# Mutating an antibody Fv against a DUF5615 domain-containing protein

The target is a bacterial DUF5615 domain-containing protein: MKIVLDESVSYGLVEILLRDGHQIVAIANSAASGNADEEVFTRACDSESVLITRDYHLTNPRRYPSEKTGGIIFIRHGNLTSEEEILLVTRFLSTQPHTELRGRLVTLCKDSVRIR

The starting Fv is: VH: EVKLHQSGAELVNPGASVKISCKAPGYTLTNFILEWVKQRPGHGLEWIGEILVFAGITNYNEKFKDKATFTADTSSNTAYMQLSSLTSDDSAVYYCAKHPNMYWGQGTTVTVSS VL: DIELTQSPSSMYASLGERVTITCKASQDIDFRYNWFQQKPGKSPKTLIYHTNRLEDGVPSRFSGSGSGQDYSLIISSLEFEDMGIYYCLQISVSPMTFGGGTKLELK

Predicted starting complex, target first:
């Protein structure tokens, strides 16, 4: 599937996603500028990609409607280590057909998955 | 569709360790998330944990954190689970399985002598 | 941990009968749910994955359904080879957890 990564996620995830046959369309820095969140979201819309981020601001449905993307995966980080984050995302993606993610907002936690 | 092959049955003494292997003939294990599962009569099935083989990233059930260790050897295309400090409670059948469909191995029976 | 409550724990059924086995999760698991069969002395065999997708080589008399917390395995017309123990499992979150099993016997 096509993926836009927010730079907030672990870089080790990039290598694993590529090895699993995903296409990394962009690695965007949501903190790079005053409009960083909007730029990250626009990249996901334009490429119809799944956006993976730890930035909860990208979950705001009024500003960043997930319906315009290939899907938004929000990692609720808590106290996750980099390795825990990588496994959490990799496990979720292995079980989720891309067509079922389109336009959806996913919240990944250590102990739960919520899809809206 | 994926056929996992595990090492054979083990009869071991209390306090010893055992190492169970898991292979997937015709596939490269590097891309697998492998699950390890314990089955005993009267206790059902228990998830021991998982390994993302490519990165060597492990996630253990808290109940087994001090009992089980997962490794993989990419040169031999083999994953391993080591069980340490064996007691009679460790006598069980152990399975490896490929996430997410759960393609199960044939199982490895471990018997800890009294 | 997510608890899976499987019902019934055992049952008797006749050849050709429609069999329904249920599994209730303690929270929503959003379709990341499998059914497998285990015969005495044999390894588990996956029947259904992602709630309702039939694994290759599994007879079409098996089907799965459900959403949220309530899931079912259905055998439309029981065959002799369908005897065994059936388990549900969730693969949504760690720890991965299993139902208690349903022993299906011919009678």
């Amino acid at each position: 599937m096509k993926i836009v990564l927010d730079e907030s996620v672990s870089y080790g995830l990039v290598e694993i996603l590529l090895r699993d046959g995903h296409q990394i369309v962009a690695i965007a820095n949501s903190a790079a500028s005053g409009n960083a969140d909007e730029e990250v979201f626009t990249r996901a819309c334009d490429s119809e990609s799944v956006l993976i981020t730890r930035d909860y601001h990208l979950t705001n449905p009024r500003r960043y409607p997930s319906e315009k993307t290939g899907g938004i995966i929000f990692i609720r980080h808590g106290n996750l280590t980099s390795e825990e984050e990588i496994l959490l995302v990799t496990r979720f993606l292995s079980t989720q057909p891309h067509t079922e993610l389109r336009g959806r907002l996913v919240t990944l936690c250590k102990d739960s998955v919520r899809i809206r | 569709e994926v056929k996992l092959h595990q090492s054979g049955a083990e009869l071991v003494n209390p306090g010893a360790s055992v190492k169970i292997s898991c292979k997937a003939p015709g596939y490269t294990l590097t891309n697998f998330i492998l699950e390890w599962v314990k089955q005993r009569p009267g206790h059902g099935l228990e998830w021991i944990g998982e390994i993302l083989v490519f990165a060597g990233i492990t996630n253990y059930n808290e109940k087994f954190k001090d009992k089980a260790t997962f490794t993989a050897d990419t040169s031999s295309n083999t994953a391993y689970m080591q069980l340490s400090s064996l007691t009679s409670d460790d006598s069980a059948v152990y399975y490896c399985a490929k996430h997410p469909n759960m393609y199960w191995g044939q199982g490895t029976t471990v018997t800890v002598s009294s | 941990d997510i608890e899976l409550t499987q019902s019934p724990s055992s049952m008797y059924a006749s050849l050709g009968e429609r069999v329904t086995i249920t599994c209730k999760a303690s929270q929503d698991i959003d379709f990341r749910y499998n059914w497998f069969q285990q015969k005495p002395g044999k390894s588990p065999k996956t029947l259904i994955y992602h709630t309702n997708r039939l694994e290759d080589g599994v007879p079409s008399r098996f089907s799965g359904s459900g959403s949220g917390q309530d899931y079912s395995l259905i055998i439309s017309s029981l065959e002799f080879e369908d005897m065994g123990i059936y388990y549900c499992l969730q693969i949504s979150v760690s720890p991965m957890t299993f139902g208690g099993g349903t022993k299906l016997e011919l009678k």

Every statement about binding here comes from a prediction, with structures and outcomes alike computed rather than measured.

## CDR-H2 and the loops around it

The first mutant, VH p.Leu52Gly/VL p.Arg53Ile (each chain numbered sequentially), sharply decreases predicted affinity. In the parent, VH Leu52 grazes target Ile16, Ile86, Leu87 and Thr90, while VL Arg53 forms a salt bridge with target Glu100. Glycine removes the first side chain and isoleucine the second's charge. No reliable binding mode emerges, and neither mutation can be singled out, so the starting Fv remains the parent.

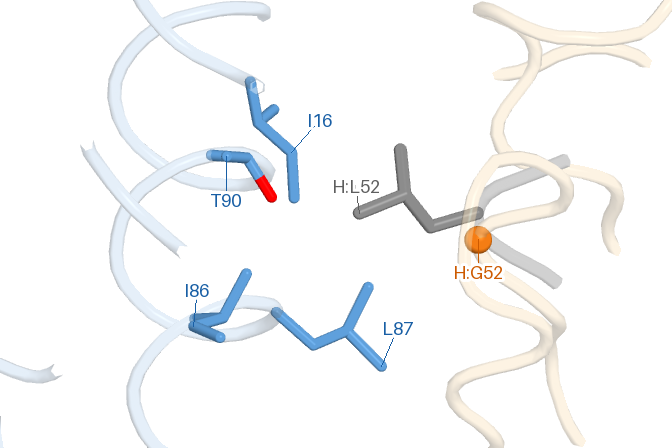
VH p.Leu52Gly is shown with the old side chain in gray, the new residue in orange, and target Ile16, Ile86, Leu87 and Thr90 in blue. Only one of the repeated predictions is pictured each time, with dashes for its possible hydrogen bonds; only those that persist from model to model count as bonds in the text.

With VH p.His99Leu/VL p.Arg32Ser/VL p.Arg53Tyr, predicted affinity holds roughly steady. VH Leu99 lacks histidine's hydrogen bond to target Ser94, and VL Ser32 gives up arginine's contacts with target Phe92, Thr95, Gln96 and Val113. VL Tyr53 rests on target Pro97 and replaces the Glu100 salt bridge with a hydrogen bond. The contacts do not explain why these losses cost so little. The parent is unchanged.

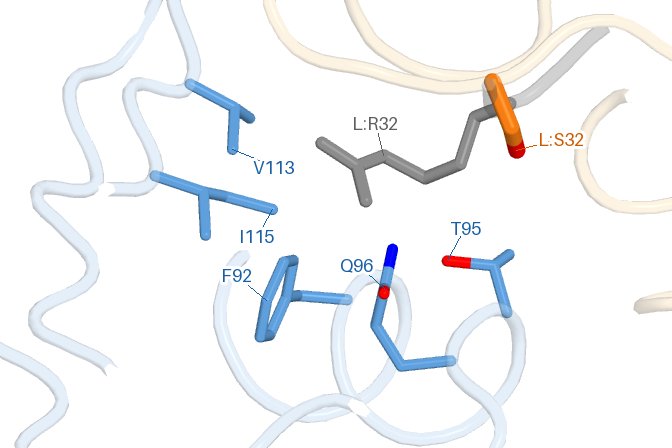
VL p.Arg32Ser appears beside target Phe92, Thr95, Gln96 and Val113.

VH p.Phe54Trp makes little difference to predicted affinity and is not kept. Both rings lie against target Glu15, Ile16 and Arg19, so the larger one apparently finds nothing more on this helix.

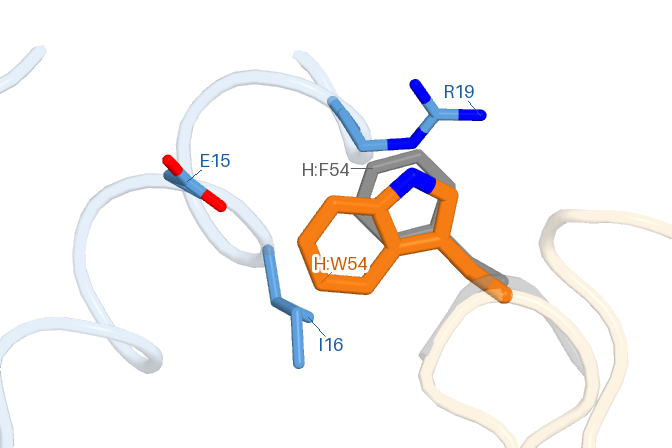
VH p.Phe54Trp faces target Glu15, Ile16 and Arg19.

For VH p.Leu52Pro/VH p.Phe54Leu/VL p.Ile91Leu, predicted affinity decreases greatly. The parent has VH Leu52 and Phe54 against the target's helices and VL Ile91 against target Thr95, but the mutant cannot be placed with confidence. Proline may distort CDR-H2 just as that loop loses an aromatic ring, although the effects are not separated.

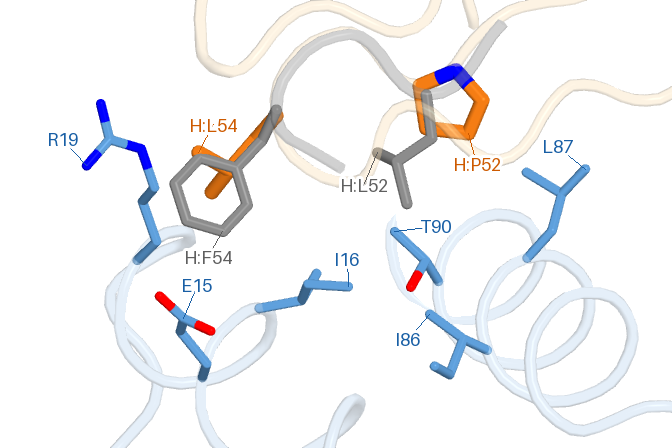
VH p.Leu52Pro/VH p.Phe54Leu is overlaid on the parent's pose, near target Glu15, Ile16, Arg19, Ile86, Leu87 and Thr90.

The charge reversal VH p.Glu50Lys brings a large decrease in predicted affinity. The glutamate touches target Leu87 and pairs with target Arg91 in a salt bridge. Lysine would set two positive charges together, which plausibly explains why no convincing complex is found.

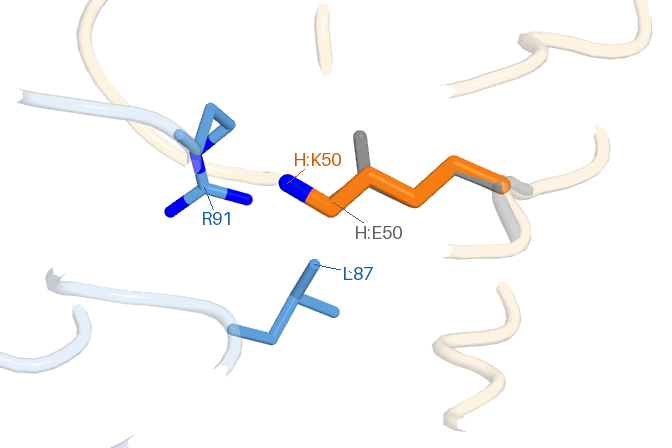
VH p.Glu50Lys is superimposed on the parent's pose beside target Leu87 and Arg91.

## CDR-L3, CDR-H2 and CDR-L1

VL p.Val93Ser decreases predicted affinity. Valine sits against target Asp111 and Ser112, whereas serine contacts only Asp111, hydrogen bonding to its backbone. VL Arg32 also loses its hydrogen bond to target Gln96. With the rest of the loop unchanged, the new bond seems insufficient to repay those losses.

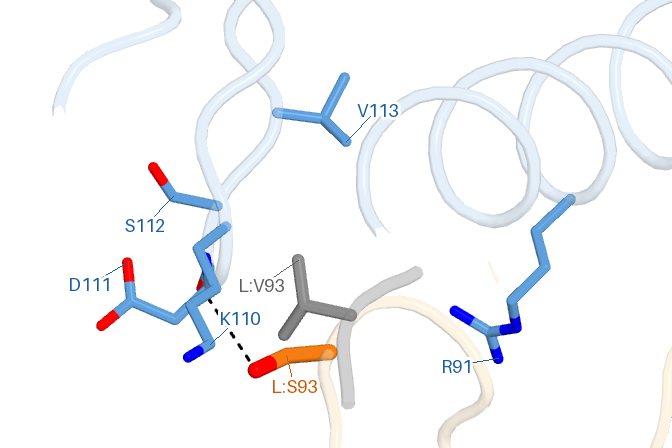
VL p.Val93Ser is drawn with target Lys110, Asp111, Ser112 and Val113.

After VL p.Ile91Val, predicted affinity is about the same. The shorter side chain only skims target Arg91 and Thr95, where isoleucine presses on Thr95. Meanwhile VL Arg32 trades packing against target Val113 for a hydrogen bond to Thr95, perhaps evening the balance. The parent stays.

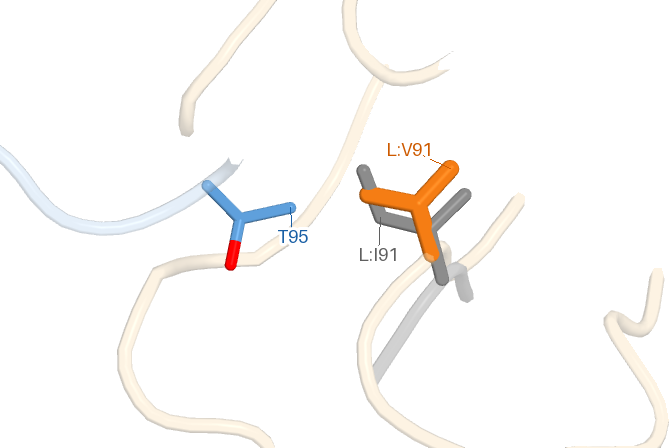
VL p.Ile91Val lies next to target Thr95.

Introducing VH p.Ile57Met decreases predicted affinity steeply. Isoleucine fits against target Glu83, Ile86 and Leu87 on one helix face, while the mutant has no dependable pose. Methionine is also hydrophobic, so isoleucine's compact, branched shape probably matters too.

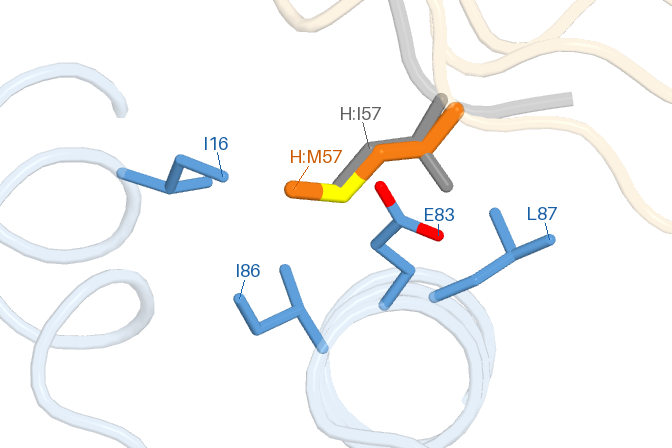
VH p.Ile57Met is seen among target Ile16, Glu83, Ile86 and Leu87.

With VL p.Asp30Glu, predicted affinity increases. Aspartate touches only target Ile115; glutamate extends along Val113, Arg114 and Ile115 and hydrogen bonds to the Ile115 backbone. The extra methylene seems to provide the reach this strand needs. Nearby, VL Gln27 gains a bond to the backbone of target Asp111, and VL Arg32 exchanges packing on target Thr95 and Val113 for a hydrogen bond to Thr95. This mutant becomes the parent.

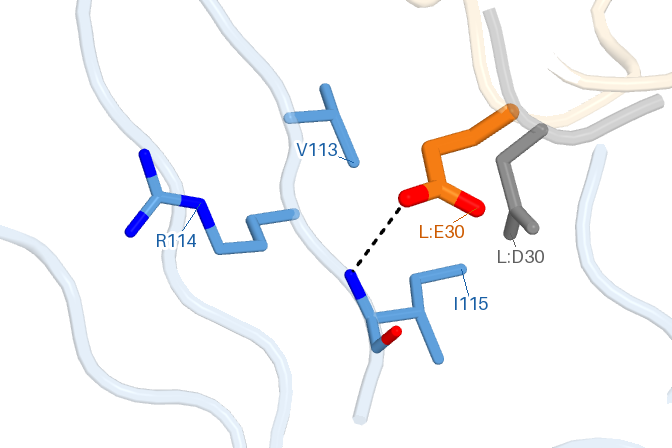
VL p.Asp30Glu is shown alongside target Val113, Arg114 and Ile115.

## CDR-H1 and CDR-H3

VH p.Thr30Tyr/VH p.Leu52Ile/VH p.Pro100Met causes a large decrease in predicted affinity. In the parent, VH Thr30 brushes target Arg19, VH Leu52 meets target Thr90, and VH Pro100 rests on target Thr95. The mutant's placement is too uncertain to interpret, leaving added bulk, altered branching and lost rigidity as possible causes.

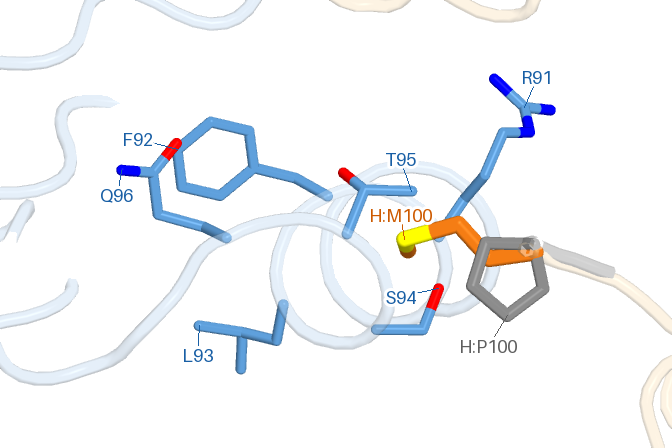
VH p.Pro100Met is laid onto the parent's pose beside the target stretch from Arg91 to Gln96.

On its own, VH p.Pro100Asp strongly decreases predicted affinity. Aspartate keeps the contact with target Thr95 and adds a hydrogen bond to its backbone, and VL His50 now touches that residue too. However, VH His99 loses target Thr95, VL Gln27 its bond to target Asp111, and VL Glu30 its contact with target Val113. Proline may hold a useful loop shape, and partly burying a charge may add a penalty.

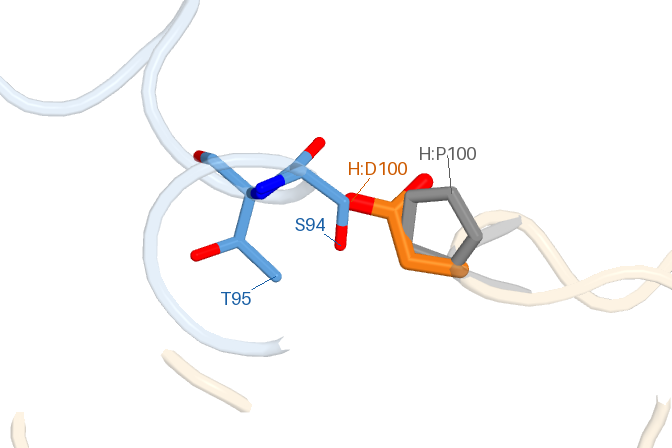
VH p.Pro100Asp appears with target Ser94 and Thr95.

The pair VH p.Asn31Gln/VH p.Ile57Thr decreases predicted affinity. The Fv docks differently: whereas VH Asn31 grazes target Arg19, glutamine meets target Ile24 and bonds to the Val25 backbone. VH Thr57 retains none of isoleucine's steady helix contacts. Branching without enough hydrophobic bulk may be inadequate there, though either mutation could drive the shift.

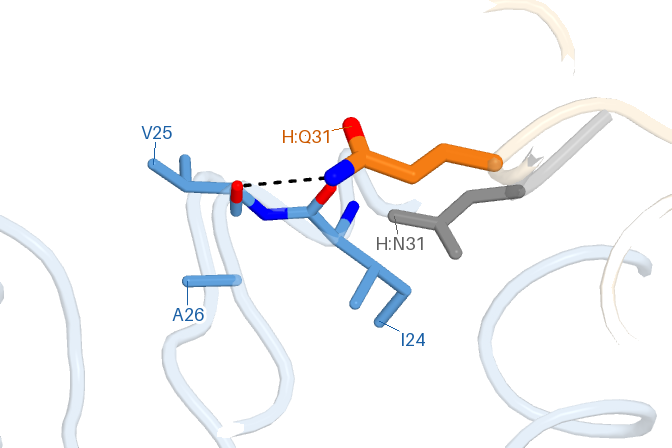
VH p.Asn31Gln is shown near target Ile24, Val25 and Ala26, with the parent overlaid on the new pose.

For VH p.Asn31Leu/VH p.Ile33Thr/VH p.Pro100Ala, the decrease in predicted affinity is severe. Two packing residues shrink at once: VH Ile33, which covers target Thr90 and Arg91, and VH Pro100, beside target Thr95. That could weaken the center of the interface, but there is no trustworthy pose to confirm it.

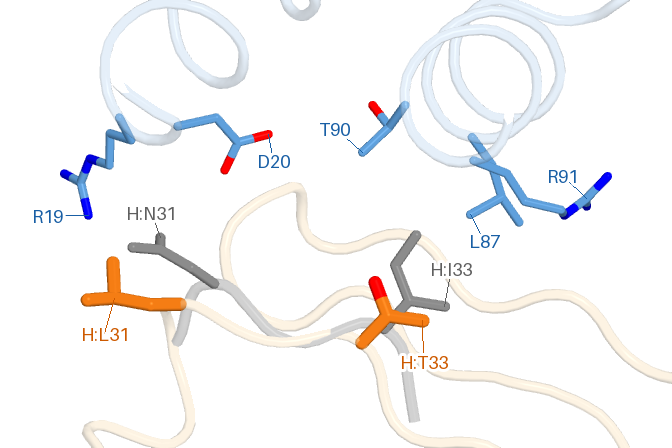
VH p.Asn31Leu/VH p.Ile33Thr is placed on the parent's pose with target Arg19, Asp20, Leu87, Thr90 and Arg91.

VH p.Leu29Ser/VH p.Asn31Ser increases predicted affinity. Previously, VH Leu29 has no steady contact and VH Asn31 only skims target Arg19. Now VH Ser29 approaches target Asp20, to which VH Ser31 hydrogen bonds through both backbone and side chain. The intervening VH Thr30 does likewise and also bonds to the backbone of target Ile16. Small polar residues appear to let the loop gather its donors around the carboxylate. Both mutations are carried forward.

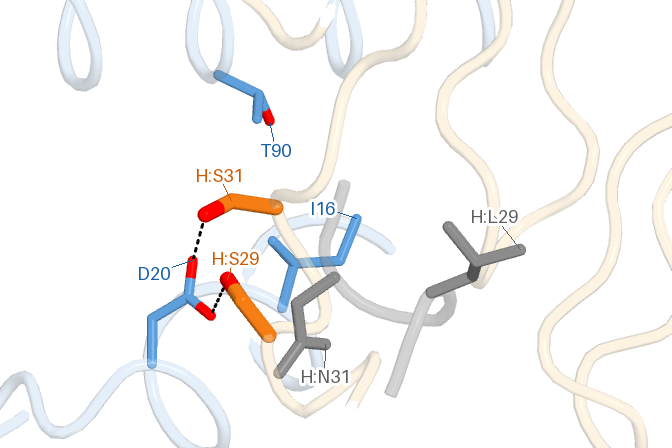
VH p.Leu29Ser/VH p.Asn31Ser is drawn with target Ile16, Asp20 and Thr90, the parent superimposed on the new pose.

## CDR-L2, the VH loops and CDR-L3

VL p.Arg53Tyr leaves predicted affinity essentially level and is not adopted. Arginine's contact with target Pro97 and salt bridge to Glu100 give way to packing on target His98, joined by VL Tyr49. VL Arg32 also loses its bond to target Gln96. The salt bridge thus looks replaceable, at least by aromatic packing.

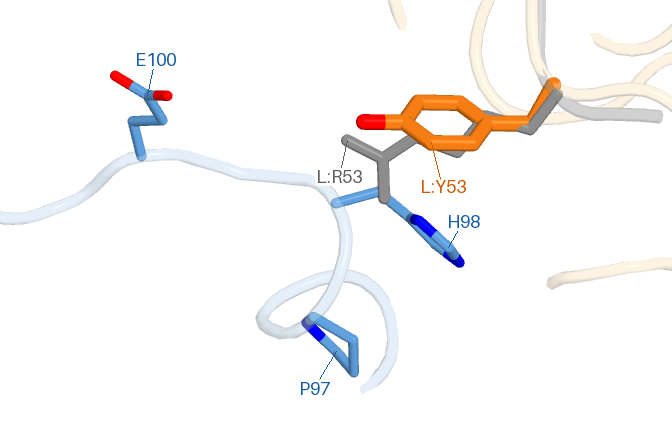
VL p.Arg53Tyr sits near target Pro97, His98 and Glu100.

With VH p.Thr30Ala/VH p.Ala55Tyr/VH p.His99Leu comes an increase in predicted affinity. VH Tyr55 lies against target Glu15 and Ile16, where alanine makes no steady contact. VH Ala30 loses threonine's side-chain hydrogen bonds but keeps the backbone bond to target Asp20 and nestles against Ile16 and Arg19. VH Leu99 preserves packing on target Arg91 and Thr95 without the bond to Ser94.

Elsewhere, the VH Thr28 backbone gains a bond to target Arg19, the backbones of VL Ile91 and Ser92 bond to target Arg91, and VH Glu50 slips off target Leu87. The new aromatic contact is a plausible contributor, but it is not tested alone. All three mutations enter the parent.

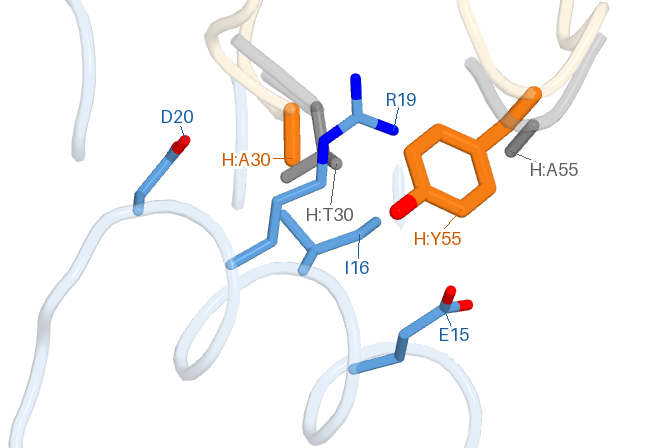
VH p.Thr30Ala/VH p.Ala55Tyr faces target Glu15, Ile16, Arg19 and Asp20.

Under VL p.Ser92Asn/VL p.Val93Ser/VL p.Met96Phe, predicted affinity scarcely moves. VL Asn92 packs and hydrogen bonds with target Val113, and VL Ser94 pairs backbones with target Asp111, while the backbone bonds from VL positions 91 and 92 to target Arg91 disappear. VL Ser93 keeps only target Ser112, VL Phe96 contacts target Arg91 as methionine does, and VH Glu50 regains target Leu87. The new bonds may offset the serine's cost seen earlier. The parent is retained.

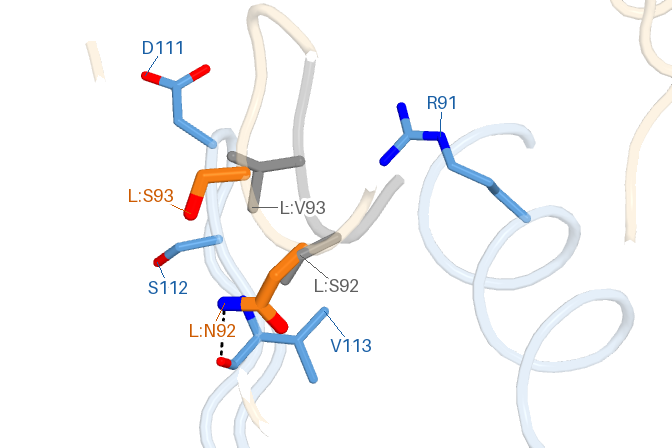
VL p.Ser92Asn/VL p.Val93Ser is shown with target Arg91, Asp111, Ser112 and Val113.

## The whole interface

The best design carries VH p.Leu29Ser/VH p.Thr30Ala/VH p.Asn31Ser/VH p.Ala55Tyr/VH p.His99Leu/VL p.Asp30Glu. Its interface is confidently modelled, and its predicted affinity is far above the starting Fv's.

Its sequence is: VH: EVKLHQSGAELVNPGASVKISCKAPGYTSASFILEWVKQRPGHGLEWIGEILVFYGITNYNEKFKDKATFTADTSSNTAYMQLSSLTSDDSAVYYCAKLPNMYWGQGTTVTVSS VL: DIELTQSPSSMYASLGERVTITCKASQDIEFRYNWFQQKPGKSPKTLIYHTNRLEDGVPSRFSGSGSGQDYSLIISSLEFEDMGIYYCLQISVSPMTFGGGTKLELK

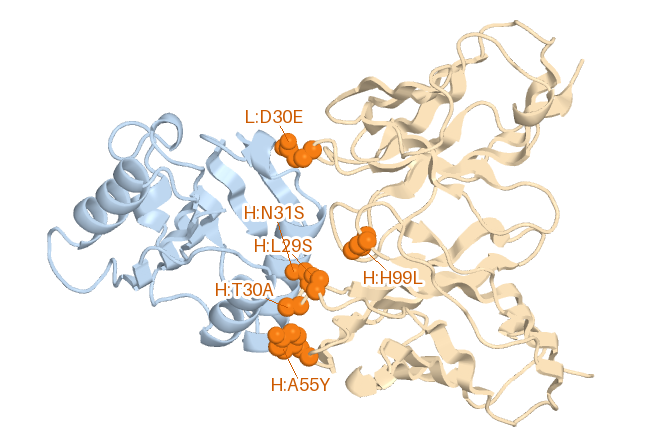
The final complex shows the target in pale blue and the Fv in pale orange, with side chains that differ from the start as orange spheres.

Against the target's helices, the predictions favor an acid at VH 50 opposite target Arg91, isoleucine at VH 57 and proline at VH 100. Keeping VH Ile33 and Leu52 also looks prudent, although they change only in combinations. Around target Asp20, they favor small residues at VH 29 to 31, offering backbone and hydroxyl donors. Aromatic rings at VH 54 and 55 suit the nearby target Glu15, Ile16 and Arg19.

Along the target's strand from Ser112 to Ile115, the predictions prefer glutamate's reach at VL 30, and valine over a lone serine substitution at VL 93. They tolerate tryptophan at VH 54, tyrosine at VL 53 and valine at VL 91. They argue against lysine at VH 50, methionine at VH 57 and aspartate at VH 100, and against gaining one hydrogen bond at the expense of the surrounding fit.